Designing a minibinder against tubulin-specific chaperone A

A lone tyrosine is the only aromatic residue at this site on tubulin-specific chaperone A, a helical surface where charged side chains mingle with small hydrophobic patches. The binder is an 81-residue helical miniprotein. Every structure and every effect on binding described here is computed rather than measured.

Target sequence: MSANILRQLKIKTGVVSRLIKEETSYEKEAEKQEAHIQSLIQKGEDEWTINKQKQVLKESRDMIPDTTRRLTAAVSDLELVLEGLDEEASQSNEAQAARETLKEAAKARQEAGGPSAE

Starting binder: SEEEDAEDVERFFRVKGFELYEIATQALLNRKSKKEMKQLLREYVKKHGKGFKNLELVEKRISEIVKQVIEEVGEEDDDDQ

Predicted starting complex, target first:
């Protein structure tokens, strides 16, 4: 069993895990920003202010597709490493953590791609 | 102003977060020291930033990224060979 392969598993698992969190963070920020904009509209705030906040919202929303793209690539990369493991490495704690993280990524993609609104 | 600069720094680190983490991750994969990892991030910020004045905040964010990347992997010098 190569220590280098277990190190790669740890690092690539961390990349996937972080991208899952980043995707959720951008989604939550976009929701908060949208609610904030609605509040400004109800208060009758200046249109210039509202449009600036809409630009901020657009920037946050644009990060979501980029994050999804990077997450998909990171998932594929981690899957490739897992496929190359020998039996002993496949039973390692690192491999187990990688598989758990991939399950979380698959769930996150399903929620992002599946319109379950309403 | 320094207050407006702080907002620009925070936005930069949010928008460029993926790239900064990727640089730190690649440095760790190449067995760079913590000091070298920070230097690579400083160079990225200087090249792609807009001449931020709040250097203490920039350094704080760089340090946080490096610390987080190292902690996510655990002790990298855990050589069993």
């Amino acid at each position: 069993m190569s220590a280098n392969i277990l190190r790669q598993l740890k690092i690539k698992t961390g990349v996937v895990s972080r991208l899952i969190k980043e995707e959720t963070s951008y989604e939550k920020e976009a929701e908060k920003q949208e609610a904030h904009i609605q509040s400004l509209i109800q208060k009758g705030e200046d249109e210039w202010t509202i449009n600036k906040q809409k630009q901020v919202l657009k920037e946050s929303r644009d990060m979501i597709p980029d994050t999804t793209r990077r997450l998909t690539a990171a998932v594929s990369d981690l899957e490739l490493v897992l496929e190359g493991l020998d039996e002993e490495a496949s039973q390692s704690n690192e491999a187990q953590a990688a598989r758990e993280t991939l399950k979380e990524a698959a769930k996150a993609r399903q929620e992002a791609g599946g319109p379950s609104a309403e | 102003s320094e207050e407006e600069d702080a907002e620009d720094v925070e936005r930069f680190f949010r928008v460029k977060g993926f790239e900064l983490y990727e640089i730190a991750t690649q440095a760790l994969l190449n067995r760079k020291s913590k000091k070298e990892m920070k230097q690579l991030l400083r160079e990225y910020v200087k090249k792609h930033g807009k001449g931020f004045k709040n250097l203490e905040l920039v350094e704080k964010r760089i340090s946080e990224i490096v610390k987080q990347v190292i902690e996510e992997v655990g002790e990298e010098d855990d050589d069993d060979q």

The binder's first helix supplies most of the starting interface. Its R11 and R14 pair with target glutamates, F18 lies against target Y26 and its neighbours, and E19 and E22 pair with target R70. Farther along, binder T25, L28 and L29 cover target V15 and I11. Each round alters the baseline, the best design so far, and its changes are kept only if they improve on it.

What does R11N+Y21R do in the first helix? It is predicted to be neutral. Binder N11 gives up the salt bridge to target E59, while R21 gains one to target E22 but sits near the like charge of target R18. Gains and losses may cancel.

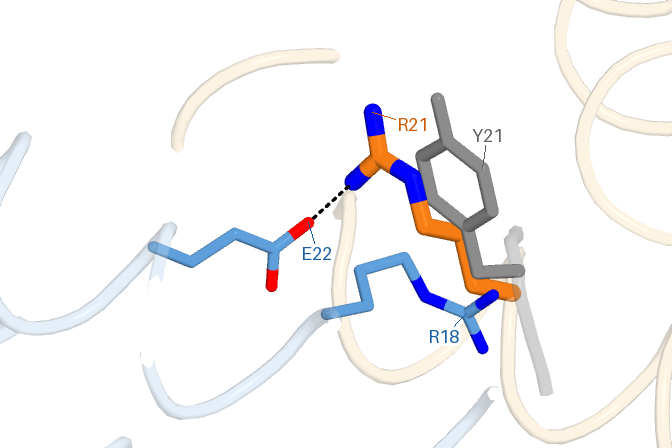
Binder Y21R beside target R18 and E22, with the old side chain gray, the new one orange and target residues blue. Only one of the repeated predictions is pictured each time, with dashes for its possible hydrogen bonds; only those that persist from model to model count as bonds in the text.

How does R14K+E72D fare? Predicted binding stays about the same. Binder K14 keeps the salt bridge to target E29 but loses arginine's contacts with target Y26. In the third helix, D72 pairs with target R18, and binder E75 now pairs with target R7, with no net benefit.

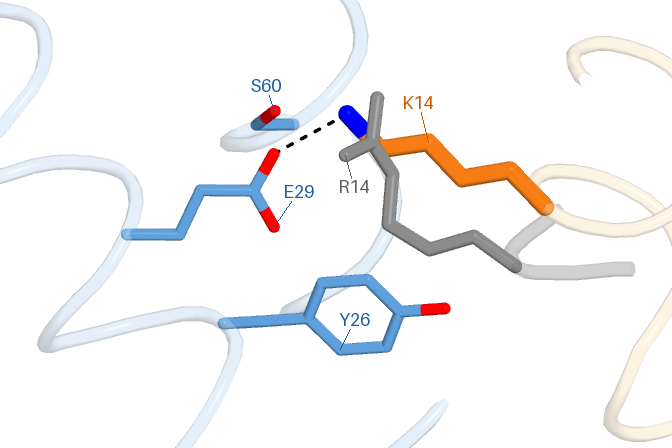
Binder R14K with target Y26, E29 and S60.

What happens with F18L+E19D? The pair is predicted to strengthen binding greatly, and it becomes the baseline. Like the phenylalanine before it, binder L18 nestles against target E22, M63, T67 and R70, but it trades target L19 and Y26 for D66. The shorter D19 keeps the salt bridge to target R70, and binder E72 and E75 engage target R18 and R7, respectively. A compact, branched side chain may fit this pocket better than a rigid ring, though neither change is tested alone.

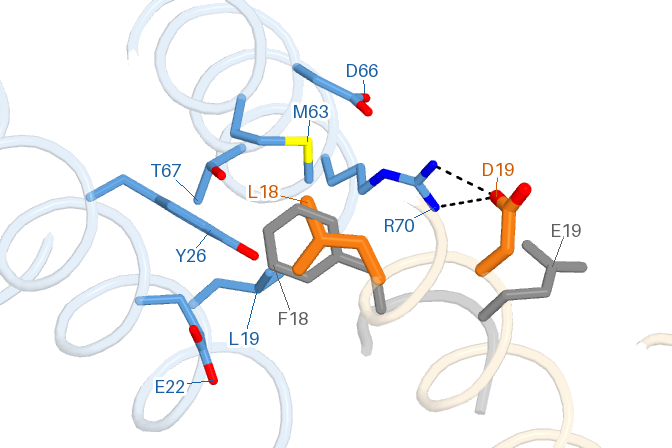
Binder F18L+E19D among target L19, E22, Y26, M63, D66, T67 and R70.

What comes of two histidines, R14H+Q68H? The predicted effect is neutral. Binder H14 replaces salt bridges to target E29 and E59 with a hydrogen bond to E29 and packing against Y26, apparently a fair exchange. Binder H68, in the third helix, makes no lasting contact.

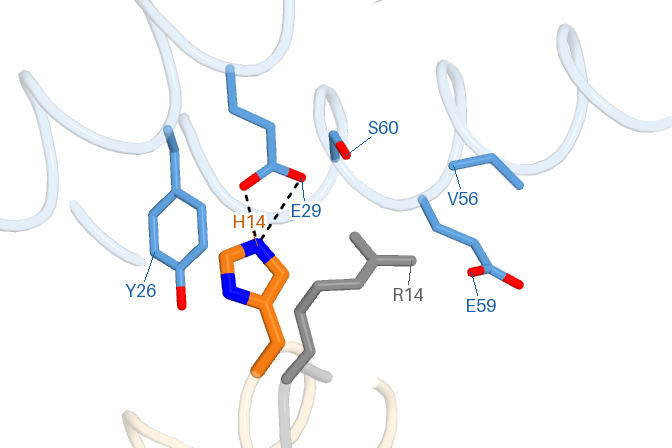
Binder R14H near target Y26, E29 and E59.

How do the loops respond to R31W+E75Q? Modelled binding hardly moves. Binder W31 still rests on target R7 and removes a like-charge pairing, but loses the hydrogen bond to target N4. Binder Q75 drops the salt bridge to R7, so relieved repulsion may offset lost attraction.

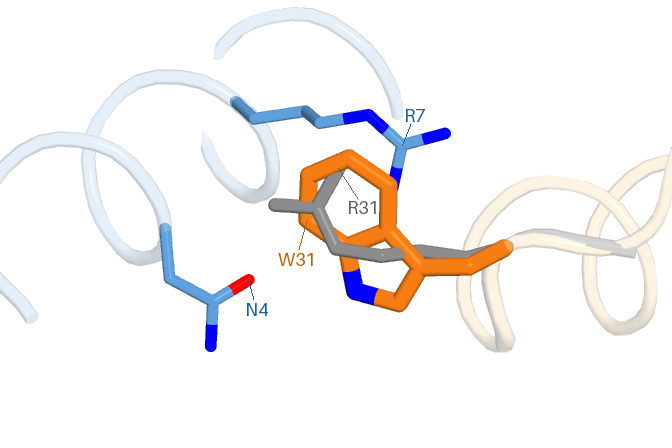
Binder R31W with target N4 and R7.

What about replacing two arginines, R14I+R31E? This round is predicted to be neutral. Binder I14 cannot form salt bridges but keeps the backbone hydrogen bond to target Y26, which suggests that a positive charge is optional here. Binder E31 only grazes target N4 and R7, despite a charge that complements the latter.

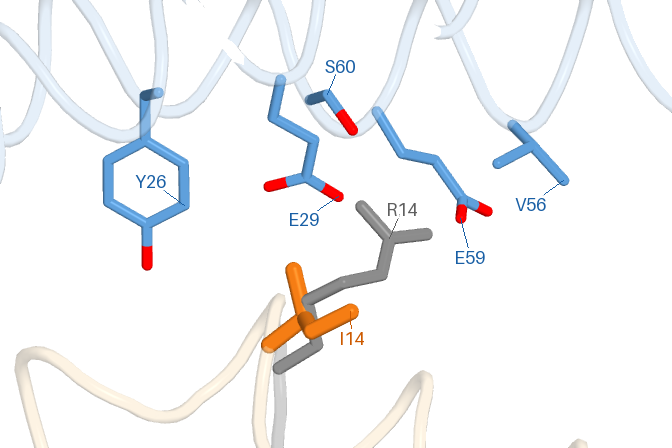
Binder R14I near target Y26, E29 and E59.

What does L28A+L29R do at the end of the first helix? It is predicted to weaken binding. Binder A28 keeps its backbone hydrogen bond to target R7 but no longer reaches target I11. Binder R29 still touches I11 but brings positive charge near target K12, and binder T25 and R31 lose their holds on target V15 and N4. Poorer hydrophobic cover and charge repulsion are both plausible causes.

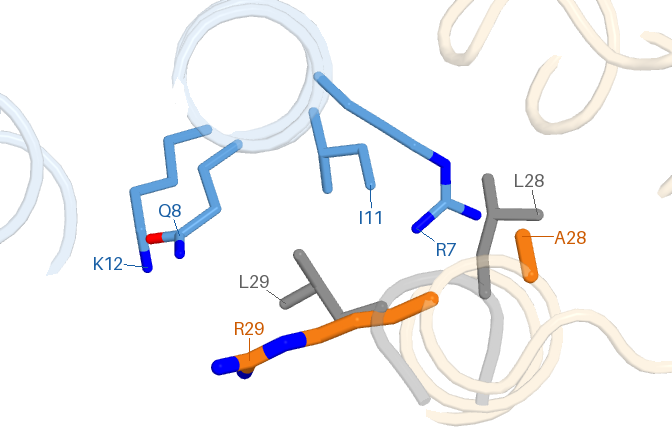
Binder L28A+L29R with target R7, Q8, I11 and K12.

Where does L18K+L29Y lead? The predicted effect is strongly negative. Binder K18 hydrogen-bonds to target Y26 and T67 but abandons leucine's packing against target E22, M63 and D66. Binder Y29 stays on target Q8 and I11 and adds hydrogen bonds. The lysine is the likelier culprit, since it puts a positive charge in a partly hydrophobic pocket beside target R70.

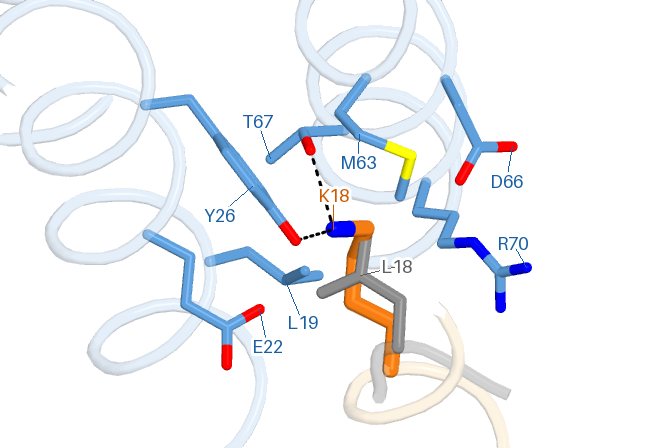
Binder L18K among target L19, Y26, M63, T67 and R70.

How does R14K+V73L compare? It is predicted to bind about as well as the baseline. This time binder K14 forms no salt bridge, while L73 in the third helix keeps valine's contact with target I11 and extends to target G14. The added packing may compensate, or both differences may matter little.

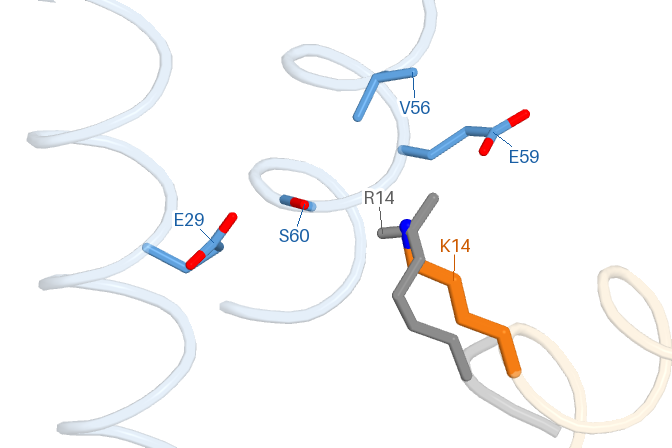
Binder R14K near target E29, V56, E59 and S60.

What do two phenylalanines, Y21F+R31F, bring? Their predicted effect is neutral. Binder F21 leans on target R18 just as tyrosine does, so the hydroxyl seems dispensable. Binder F31 lies against target N4 and R7, shedding both a hydrogen bond and a like-charge pairing.

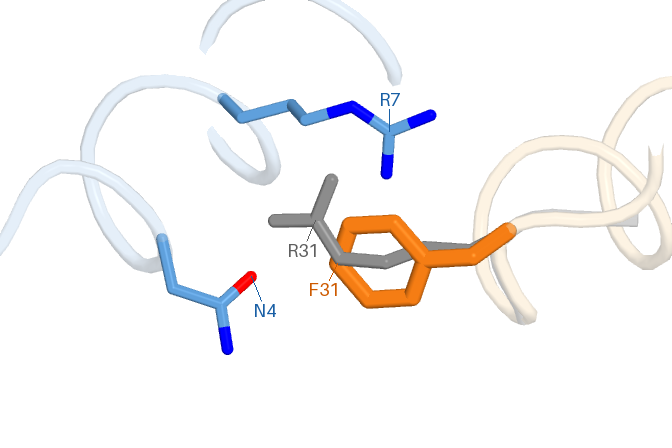
Binder R31F with target N4 and R7.

What follows from two acids, R14E+L28D? They are predicted to be severely deleterious. The binder can no longer be placed reliably on the target, so there are no new contacts to interpret. Plausibly, E14 repels target E29 and E59, the arginine's former partners, while D28 sets a charge where leucine covers target I11.

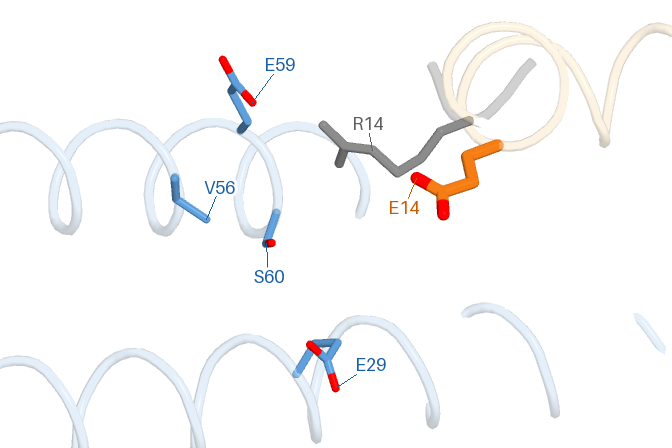
Binder R14E with target E29, V56, E59 and S60.

What is the result of V15Q+V73M? Computed binding is essentially unchanged. Binder Q15, like valine, only brushes target E59 and M63. Binder M73 spreads from target I11 onto G14 and V15, a reminder that broader contact need not mean a better design.

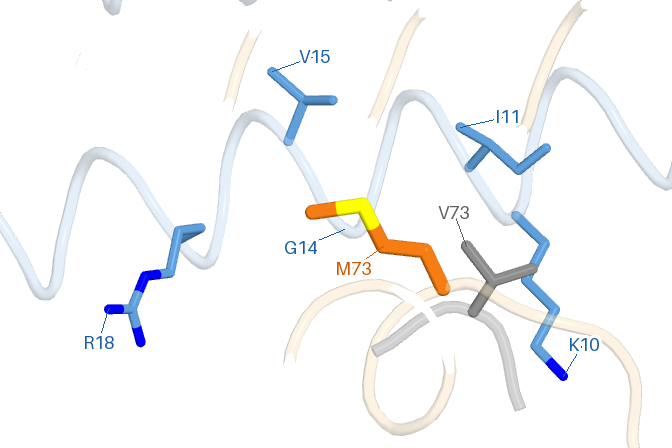
Binder V73M beside target I11, G14 and V15.

How does the third helix take I70L+V73A? The pair is predicted to be beneficial and joins the baseline. Binder position 70 has no persistent target contact before or after, and A73 touches target I11 as valine does. The contacts do not explain the gain. The helix may settle differently, but the credit cannot be assigned to either change.

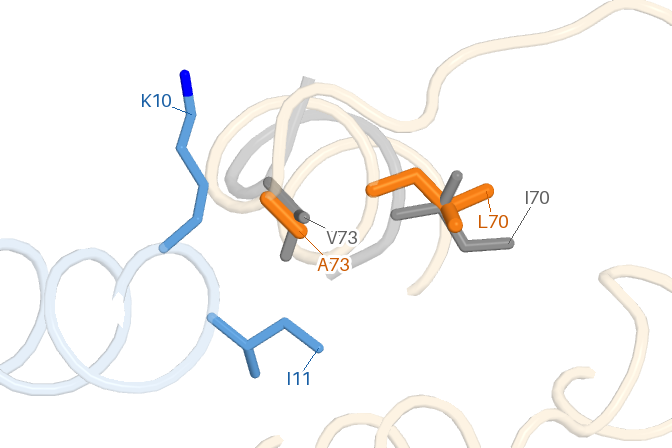
Binder I70L+V73A with target K10 and I11.

What does V15I+Y21F do to this baseline? It is predicted to be neutral. The slightly larger binder I15 now reaches target E59, and F21 again preserves the ring contact with target R18. Both positions appear to tolerate conservative changes.

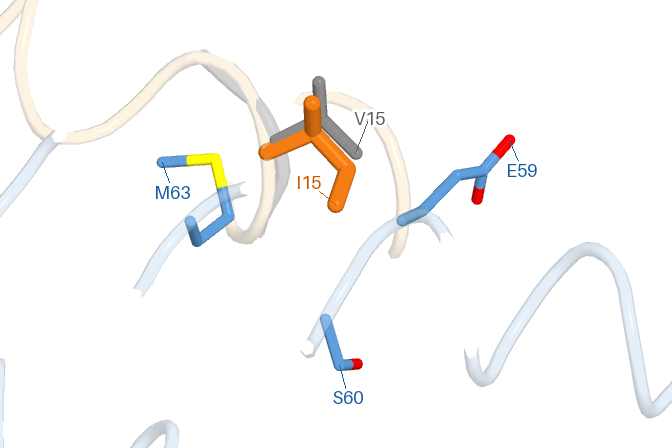
Binder V15I near target E59, S60 and M63.

And T25K+Q68Y? This round is predicted to weaken binding sharply. Binder K25 still meets target V15, but sets a long, charged side chain on a hydrophobic spot. Binder Y68 settles on target R18, while binder E72 loses its packing and salt bridge there and L18 loses target D66. The lysine may fit poorly, the tyrosine may displace E72, or both.

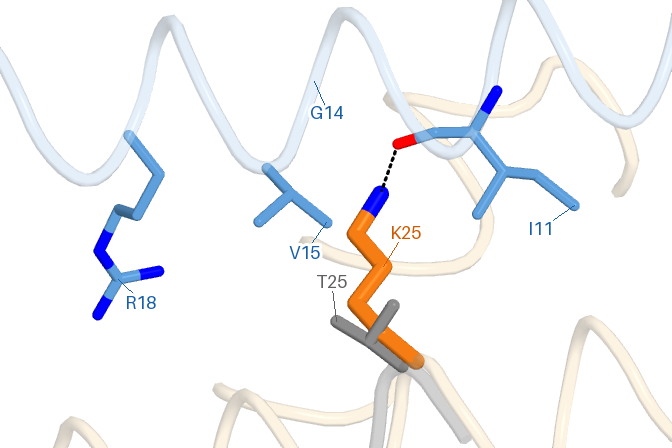
Binder T25K among target I11, G14, V15 and R18.

What happens when two acids become amides, E72N+E75Q? The predicted effect is negative. The binder's salt bridges to target R18 and R7 both disappear, and a new hydrogen bond from binder Q68 to R18 apparently falls short of replacing them. E75Q also appears in an earlier neutral pair, which tentatively points to E72 as the greater loss.

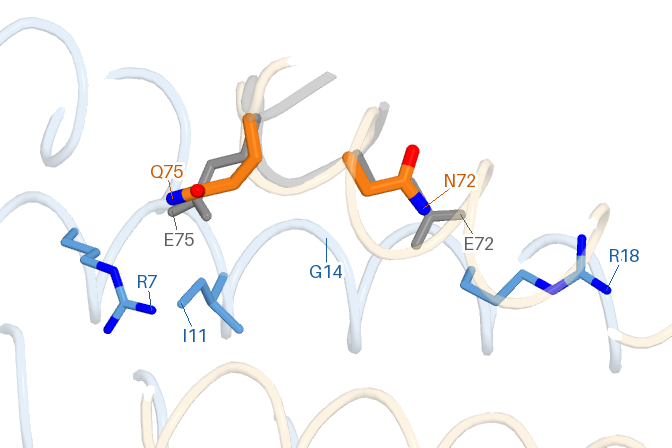
Binder E72N+E75Q with target R7, I11, G14 and R18.

How does L18Y+A73Q turn out? It is predicted to be strongly deleterious. Binder Y18 recovers the starting phenylalanine's contacts, gaining target L19 and losing D66, and hydrogen-bonds to target T67. Binder Q73 hydrogen-bonds to the backbone of target K10 and I11, while binder L29 loses target K12 and E75 loses its salt bridge to target R7. The bulkier, more polar side chains may shift the binder at a cost that hydrogen bonds cannot repay.

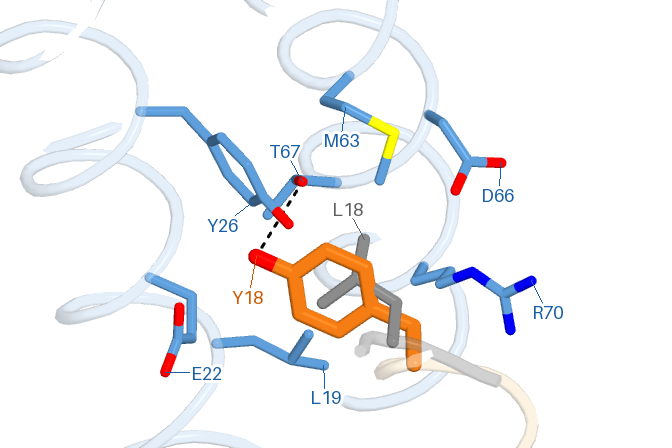
Binder L18Y among target L19, Y26, D66, T67 and R70.

Which design is best overall? It carries F18L+E19D+I70L+V73A and is predicted to bind far better than the start, with a confidently modelled interface.

Final binder: SEEEDAEDVERFFRVKGLDLYEIATQALLNRKSKKEMKQLLREYVKKHGKGFKNLELVEKRISEIVKQVLEEAGEEDDDDQ

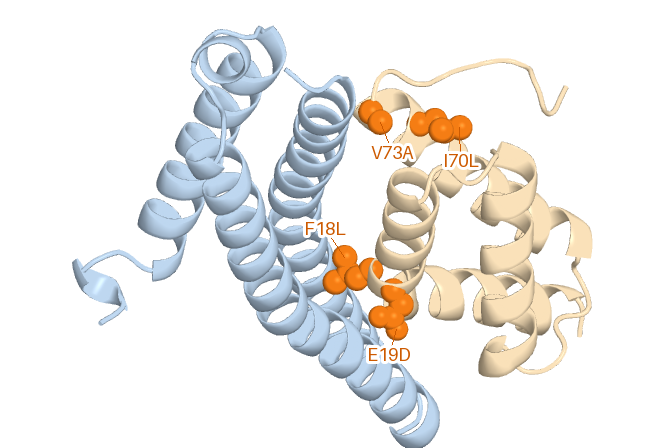
The whole final complex, with the target pale blue, the binder pale orange and the side chains that differ from the start as orange spheres.

What does this target want from a binder? The predictions favor hydrophobic cover on two patches. At the first, binder position 18 does best as leucine, set among target Y26, M63, T67 and R70, with acids at binder 19 and 22 pairing with R70. At the second, binder T25, L28 and L29 cover target V15 and I11, joined by alanine at 73, which is favored together with leucine at 70. Glutamates at binder 72 and, less certainly, 75 complement target R18 and R7.

Binder positions 11, 14, 15, 21 and 31 appear more forgiving. The predictions disfavor designs with lysine or tyrosine at 18, charged residues at 25, 28 or 29, or neither acid at 72 and 75, and an acid at 14 or alanine at 28 is also suspect. Because every change comes with a partner, these preferences for single positions remain inferences.